# Designing a minibinder for the ribonuclease P protein of Lacihabitans

How does a small helical protein grip a surface where exposed hydrophobic side chains lie among lysines and arginines? Covering nonpolar groups is favorable, but taking water away from a charge is costly unless a polar partner replaces it. The ribonuclease P protein component from Lacihabitans poses this problem for an 80-residue minibinder.

Target sequence: MYTSVNKKDSFGKKERIKSKKVISALFDRTSANNHSFLIYPYKVIYLTEKTETELASHFPQVLISVSKRKFKNATDRNTIKRRTKEAYRLNKIYFPQVMSLALVYVANEILDYLVLEKAMKSVLGRLEKETR

Starting binder sequence: DEQEELKERLADEYSAILIKRLSKYSPKEARRKRAFYYSFFERKVKSTPLNEESKEEILDFIDAVMDLFLEFLEEEEEED

This is the structural model for those sequences.
Amino acid sequence: MYTSVNKKDSFGKKERIKSKKVISALFDRTSANNHSFLIYPYKVIYLTEKTETELASHFPQVLISVSKRKFKNATDRNTIKRRTKEAYRLNKIYFPQVMSLALVYVANEILDYLVLEKAMKSVLGRLEKETR
Amino acid sequence: DEQEELKERLADEYSAILIKRLSKYSPKEARRKRAFYYSFFERKVKSTPLNEESKEEILDFIDAVMDLFLEFLEEEEEED
């Protein structure tokens, strides 16, 4: 247990700045390292990084978003996220140049796993082609 | 053509503004600001010459960016 009750900004501020830089880079439209494309039902946004860092040897961090406006039931959103994570895990390949990968689910209904997996294979194939 | 280019440009601009604004807050404060910034961008999108389908797409994208940003910050703090 950490008991430093008056350190309101020190710990969270450092972690927030690091995370903010990653998230900001992921959505910074002026960066040559920010890329996006659409392969239904996914809008794909990814951040590339120089390959000479030790962090470039890790798998990309995968972030998945499902609209609360379209899917008000948390169980439904979690189902879509789990199916998407499973399709990614079963078909992923190494992307040493991809630091972060965001998958935005844009369909208006919960699609069957096989549909999601076909789309995921296309997403990963395009990522491989674009990041060689 | 012109509609698609405007839609993509505005989606990029609005998401960049959103992240910049939310980055000023702690994760808990940013979560409290979600409804405010959604309404802010809803008003900006309403004033554009885009068709209703494109406006809805931008707002869905803004909502998704809010989810990603807030979820990412919470996971970093909780270490789960």
């Amino acid at each position: 247990m950490y008991t430093s009750v008056n350190k309101k900004d020190s710990f969270g501020k450092k972690e927030r700045i690091k995370s903010k830089k990653v998230i900001s880079a992921l959505f910074d439209r002026t960066s040559a390292n920010n890329h996006s494309f659409l392969i239904y039902p996914y809008k794909v946004i990814y951040l590339t990084e120089k390959t000479e860092t030790e962090l470039a040897s890790h798998f990309p961090q995968v972030l998945i978003s499902v609209s609360k406006r379209k899917f008000k039931n948390a169980t439904d959103r979690n189902t879509i996220k789990r199916r998407t994570k499973e399709a990614y895990r079963l078909n992923k390949i190494y992307f040493p140049q991809v630091m972060s990968l965001a998958l935005v689910y844009v369909a208006n209904e919960i699609l069957d796993y096989l549909v999601l997996e076909k789309a995921m294979k296309s997403v990963l194939g395009r990522l491989e082609k674009e990041t060689r | 053509d012109e509609q698609e280019e405007l839609k993509e440009r505005l989606a990029d601009e609005y998401s960049a503004i959103l992240i910049k604004r939310l980055s000023k807050y702690s994760p808990k404060e940013a979560r409290r600001k979600r409804a405010f910034y959604y309404s802010f961008f809803e008003r900006k999108v309403k004033s554009t010459p885009l068709n209703e389908e494109s406006k809805e797409e931008i707002l869905d994208f803004i909502d998704a960016v809010m989810d990603l940003f807030l979820e990412f910050l919470e996971e970093e703090e909780e270490e789960d």

Every structure and every effect on binding described here is computed by a predictive model, not measured. Mutations always refer to the binder, and each design is built on the running best and compared with it. The starting binder, which the model cannot place confidently on the target, is the first running best.

## Design 1

Problem: Y25A changes a loop and L73M changes helix 3; neither original residue has reliable contacts. Classify the variant as affinity-enhancing, affinity-reducing or neutral.

Solution: Neutral, by prediction. The binder's placement stays uncertain, and neither mutation is kept.

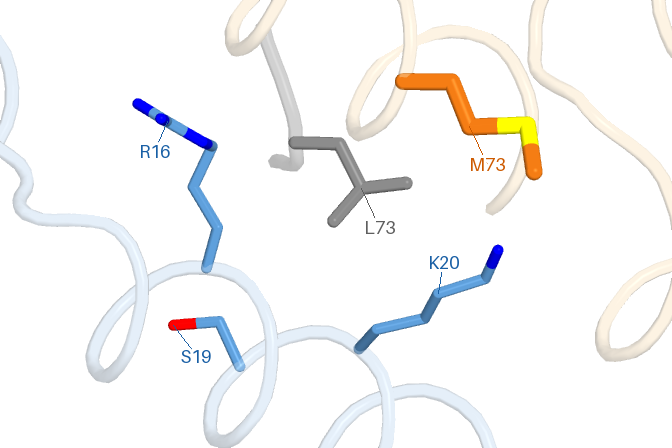
L73M is shown with target R16, S19 and K20, the old side chain in gray, the new in orange and target residues in blue. Here and below, any dashes link polar atoms that lie close in one sampled model; only those that persist from model to model count as bonds in the text.

## Design 2

Problem: Do E13G and S23V in helix 1, S26Y in a loop and V65A in helix 3 leave affinity intact?

Solution: Yes, predicted affinity is about the same. No dependable binding mode emerges, so the starting binder stays.

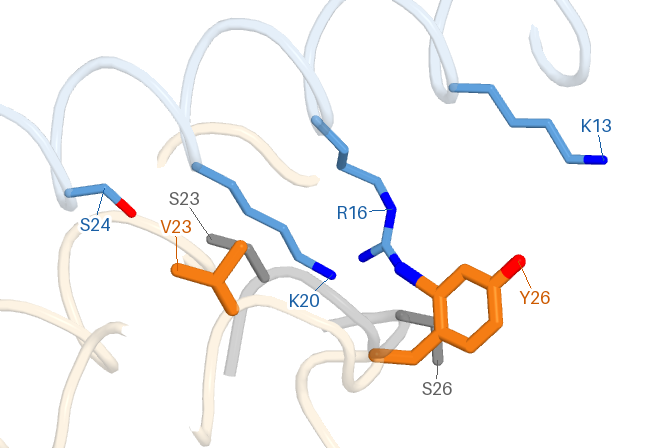
S23V and S26Y are shown with target K13, R16, K20 and S24.

## Design 3

Problem: What would you expect from S23Y in helix 1 with A64Y, V65F and L73E in helix 3?

Solution: Expect weaker binding, likely; the set is dropped. Three added aromatic rings may be hard to accommodate, but no trustworthy contacts confirm this.

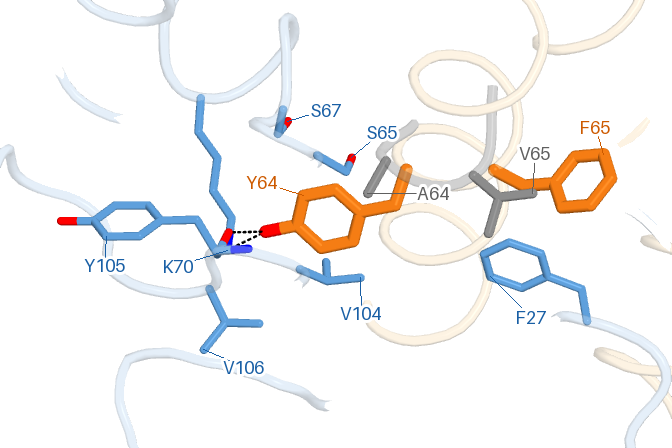
A64Y and V65F are shown with target F27, S65, S67 and V104.

## Design 4

Problem: If we make A16V in helix 1 and reverse a loop charge with E76K, do we lose affinity?

Solution: No, modelled affinity is kept. Docking remains unresolved, and the running best is unchanged.

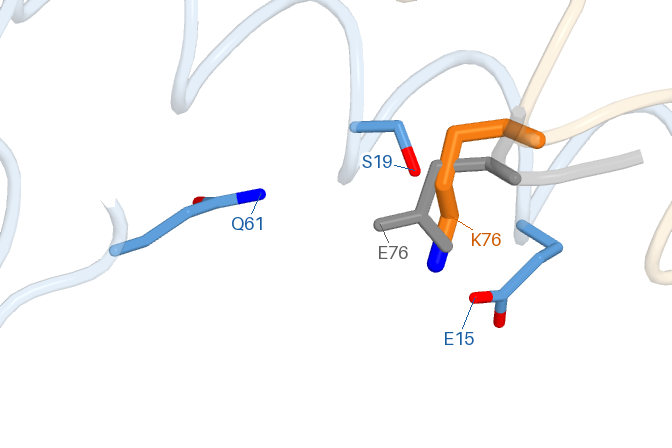
E76K is shown with target E15, S19 and Q61.

## Design 5

Problem: Classify the helix 1 pair L22M and K24T as affinity-enhancing, affinity-reducing or neutral.

Solution: Neutral in the model, and not retained. The pair removes a positive charge, which might suit a basic target, yet the binder finds no definite position.

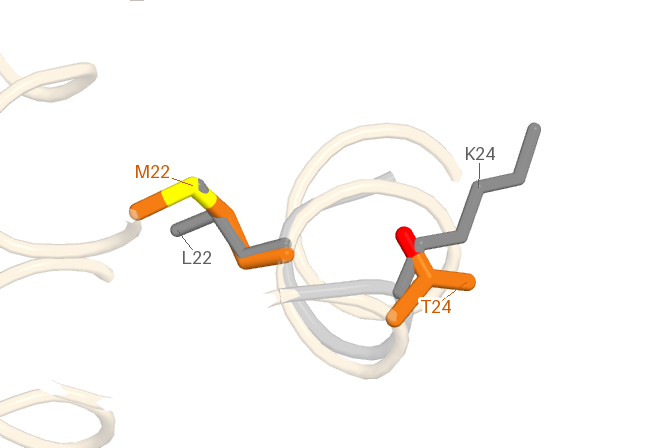
L22M and K24T are shown with the old binder overlaid on the new pose and no target residue close enough to draw.

## Design 6

Problem: E13D shortens an acid in helix 1, and F72W enlarges a ring in helix 3. Is affinity left intact?

Solution: Yes, computed affinity holds. Contacts remain uncertain, and neither mutation goes forward.

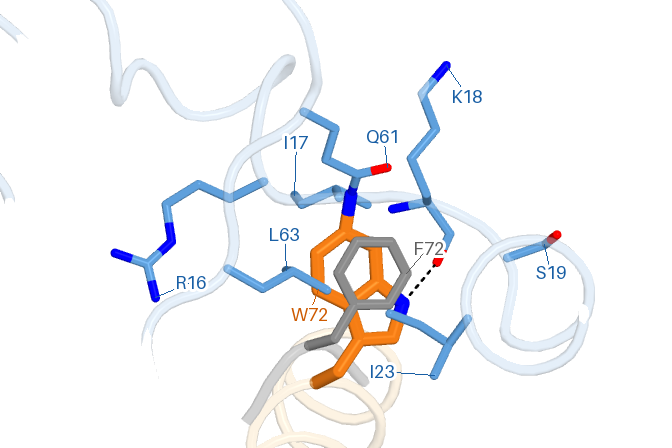
F72W is shown with target R16, S19, I23 and L63.

## Design 7

Problem: What would you expect from E56D, F61H and D67E, all in helix 3?

Solution: Expect roughly unchanged binding. Both acidic positions keep their charge and the ring becomes more polar, without settling the pose. The running best stands.

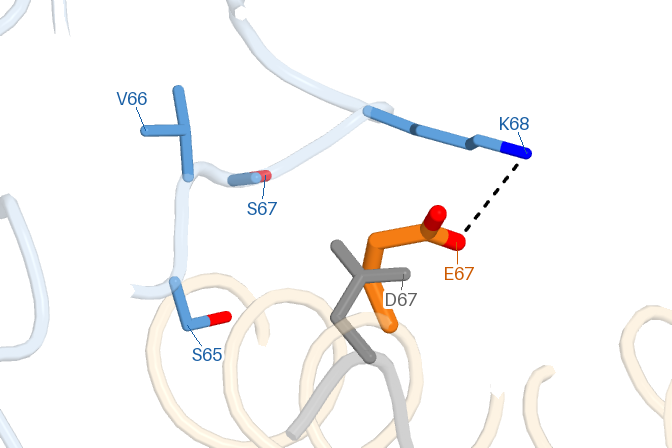
D67E is shown with target S65, V66, S67 and K68.

## Design 8

Problem: If we make Y38H, exchanging a phenol for an imidazole in helix 2, do we lose affinity?

Solution: No, predicted affinity is kept. Neither ring has an identifiable partner at this stage, and tyrosine stays.

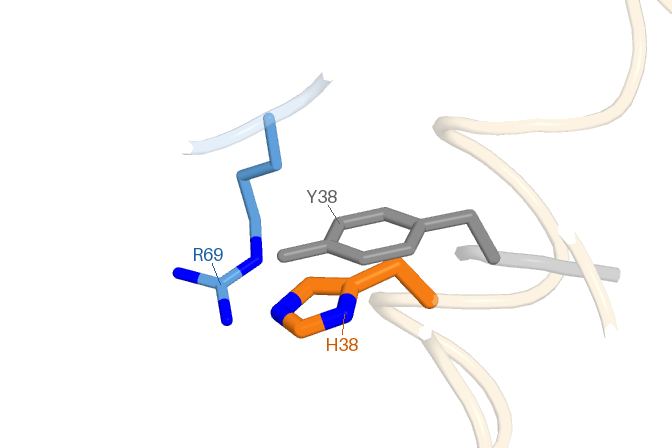
Y38H is shown with target R69.

## Design 9

Problem: Classify I19E in helix 1, combined with A64K and E71D in helix 3, as affinity-enhancing, affinity-reducing or neutral.

Solution: Affinity-reducing, by prediction, and discarded. Placing charges at two nonpolar positions may spoil packing, though the pose is too uncertain to tell.

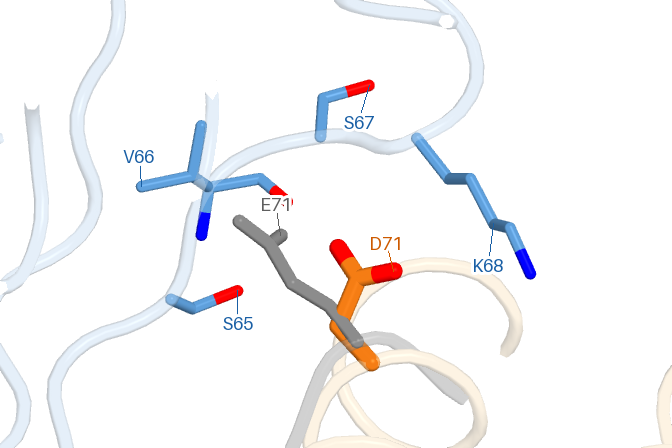
E71D is shown with target S65, S67 and K68, the old binder overlaid on the new pose.

## Design 10

Problem: Do S26E in a loop and D63Y in helix 3 leave affinity intact?

Solution: Yes, modelled affinity is intact. Adding one acid and removing another yields no clear interface, so the pair is set aside.

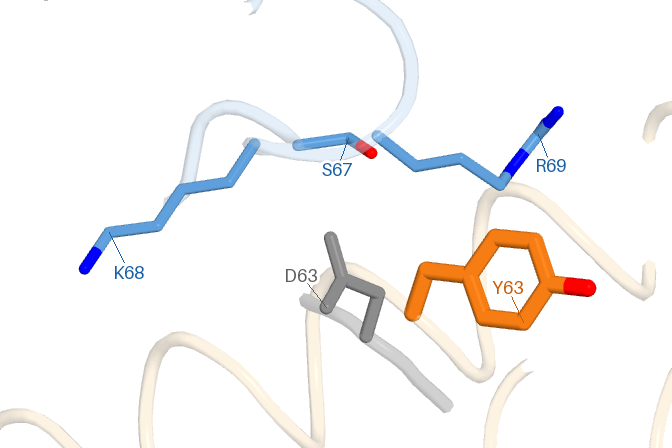
D63Y is shown with target S67, K68 and R69.

## Design 11

Problem: What would you expect from A16T alone in helix 1?

Solution: Expect roughly unchanged binding. As with valine in design 4, a branched side chain here leaves the placement unsettled. The mutation is not kept.

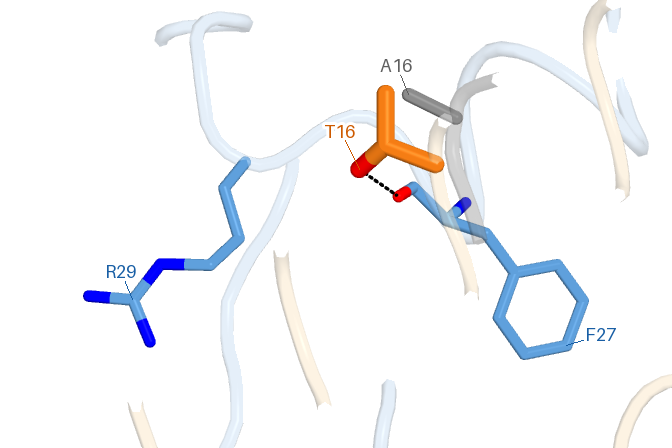
A16T is shown with target F27 and R29.

## Design 12

Problem: If we make L68I in helix 3, do we lose affinity?

Solution: No, computed affinity is kept, and the running best stands. The isomers are similarly hydrophobic, although a neutral result without a reliable pose says little about a position's importance.

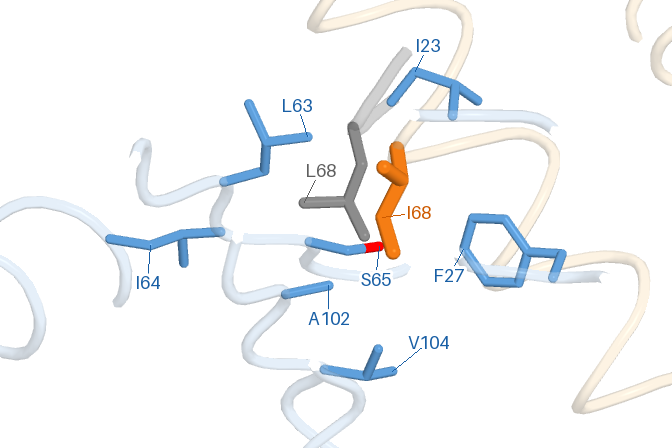
L68I is shown with target I23, F27, L63 and S65.

## Design 13

Problem: Classify D60F, D63S and F69L in helix 3, plus E76I in a loop, as affinity-enhancing, affinity-reducing or neutral.

Solution: Affinity-reducing in the model, and dropped. Losing three acids plausibly lessens attraction to a basic target, but no firm contacts support an explanation.

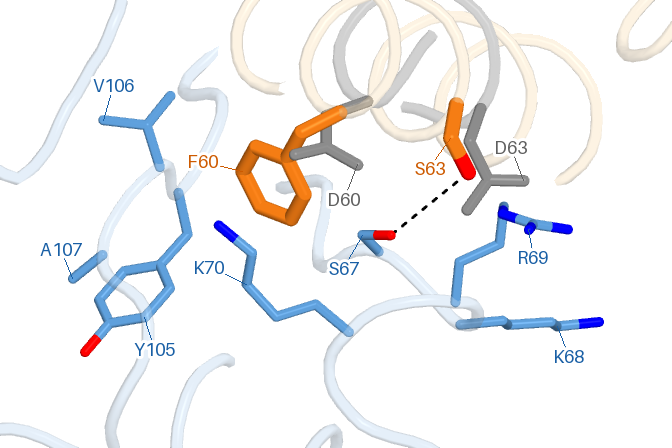
D60F and D63S are shown with target S67, K68, R69 and K70.

## Design 14

Problem: E74A removes a loop acid with no established partner. Does it leave affinity intact?

Solution: No, predicted affinity actually increases, and this becomes the running best. The binder now adopts a credible pose, yet its A74 makes no consistent contact with the target. The effect may be indirect, perhaps through alanine favoring helical structure at the end of helix 3.

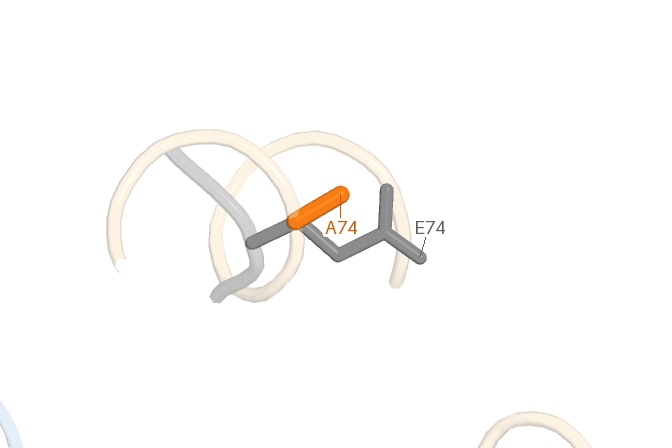
E74A is shown with the old binder overlaid on the new pose and no target residue close enough to draw.

## Design 15

Problem: In helix 1, binder A16 rests against target F27 and R29. In helix 3, binder F72 contacts target S19, I23 and L63, while binder L73 leans on target K20. What would you expect from A16G, F72A and L73T together?

Solution: Expect much stronger binding, probably. All three enter the running best.

Binder G16 only grazes target F27 and R29, binder A72 retains just target I23, and binder T73 still meets target K20. That lysine gains partners: binder F69 lies against it, the backbone of binder S23 hydrogen-bonds to it, and binder E76 hydrogen-bonds to its backbone. Smaller side chains may let the binder settle around the lysine, but no single mutation can take the credit.

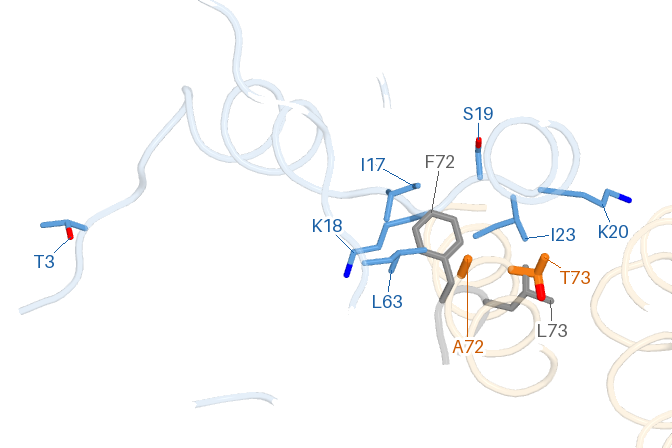
F72A and L73T are shown with target S19, K20, I23 and L63.

## Design 16

Problem: Binder A64 in helix 3 touches target S67 and hydrogen-bonds through its backbone to target S65. If we make A64G, do we lose affinity?

Solution: Yes, predicted affinity falls sharply, so alanine stays. Glycine keeps the backbone bond but loses the contact with target S67, and binder D63 no longer packs against target R69.

The methyl group probably fills a tight space and steadies the helix. Tyrosine and lysine at this position also appear in poorer designs, consistent with limited room, though other mutations accompany them.

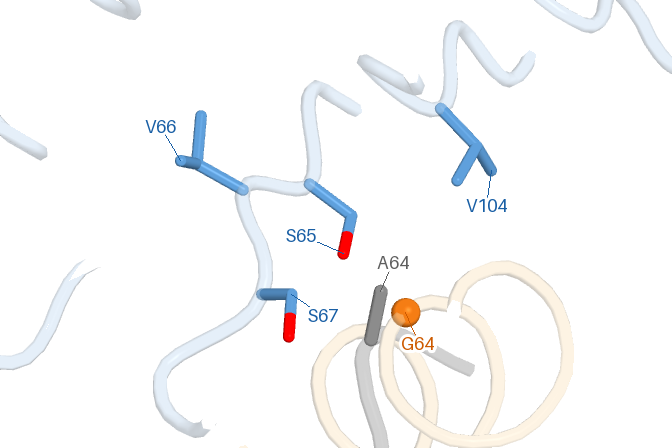
A64G is shown with target S65, V66, S67 and V104.

## Design 17

Problem: In helix 1, binder E8 forms a salt bridge with target K43, and binder S15 sits against target F27. Classify E8Q with S15A as affinity-enhancing, affinity-reducing or neutral.

Solution: Affinity-enhancing, by prediction, and both are carried forward. Binder Q8 hydrogen-bonds to target K43 and adds contact with target L38, while binder A15 stays against target F27. A neutral amide beside leucine and a methyl beside an aromatic ring may be cheaper to bury, though the two effects cannot be separated.

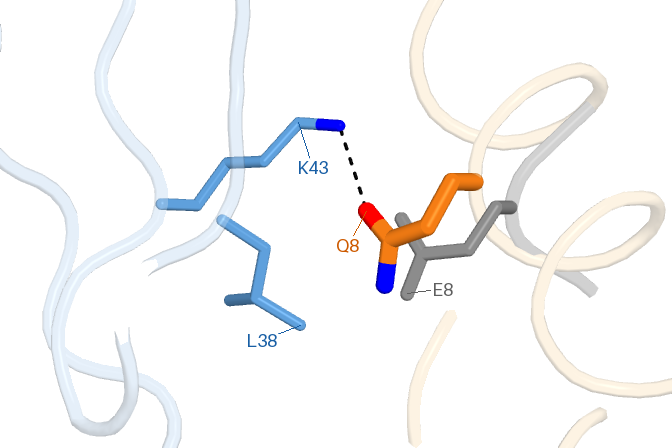
E8Q is shown with target L38 and K43.

## Design 18

Problem: Binder S23 in helix 1 hydrogen-bonds to target S24 and, through its backbone, to target K20. Binder F41 in helix 2 and loop residues E75 and E78 have no lasting target contacts. Do S23V, F41L, E75D and E78D leave affinity intact?

Solution: No, modelled affinity actually increases, and all four are kept. Binder V23 retains the backbone bond but loses the bond to target S24; the other three still lack steady partners. Elsewhere, binder L59 meets target R69, binder L68 meets target F27, and binder R34 approaches the like-charged target K68. The added packing may outweigh the lost bond and the repulsion, but contacts at the mutated positions do not explain the gain.

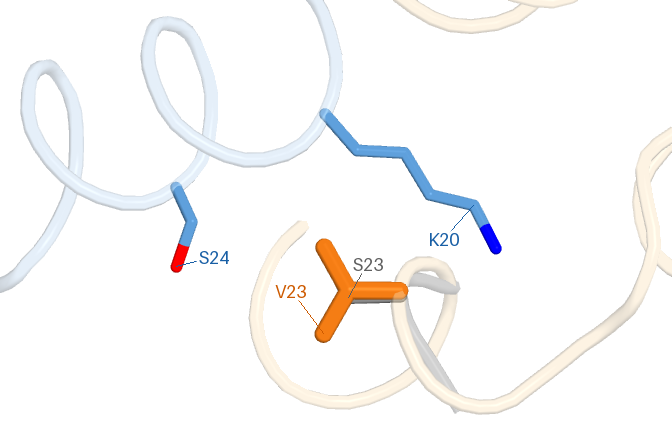
S23V is shown with target K20 and S24, the old binder overlaid on the new pose.

## What this target wants from a binder

Design 18 is the overall best, with a confident interface and far better predicted binding than the start. It carries E8Q, S15A, A16G, S23V, F41L, F72A, L73T, E74A, E75D and E78D.

Final binder sequence: DEQEELKQRLADEYAGILIKRLVKYSPKEARRKRAFYYSFLERKVKSTPLNEESKEEILDFIDAVMDLFLEATADEEDED

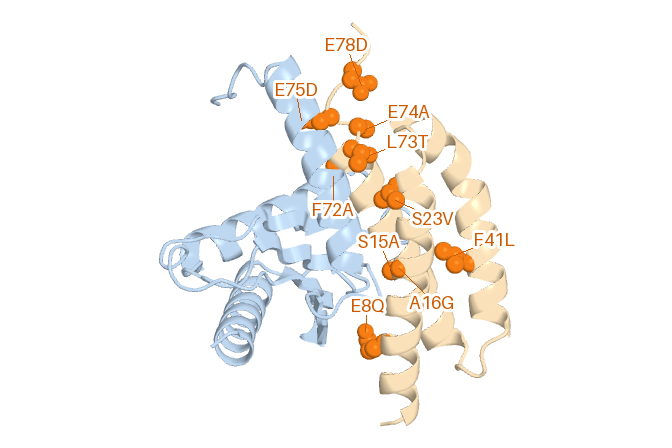
The final complex shows the target in pale blue and the binder in pale orange, with side chains that differ from the start as orange spheres.

The predictions favor a nonpolar center. Binder A15, I19, V65 and L68 cover target F27, binder I19 and F69 meet target I23, and binder F61 lies against target K43, I45 and V104. Binder position 64 favors alanine beside target S65 and S67.

Around this center, they favor acids facing the target's bases. Binder D12 pairs with target K43, binder E56 with target R69, binder D60 with target R69 and K70, binder D67 with target K68, and binder E71 with target K81. Hydrogen bonds join binder Q8 to target K43, binder Y38 to target R69, and binder D63 to the target's S67–R69 loop. Target K20 is held by the backbone of binder V23 and Y25 and by packing from binder F69 and T73. Most of these roles are read from the modelled structure and are not tested individually.

The predictions argue against glycine at binder position 64 and, less certainly, against bulk or charge there, a charge at position 19, or stripping the acids from positions 60 and 63. Bigger side chains are not automatically better: binder positions 16, 72 and 73, taken together, favor small ones, and position 74 favors alanine over glutamate.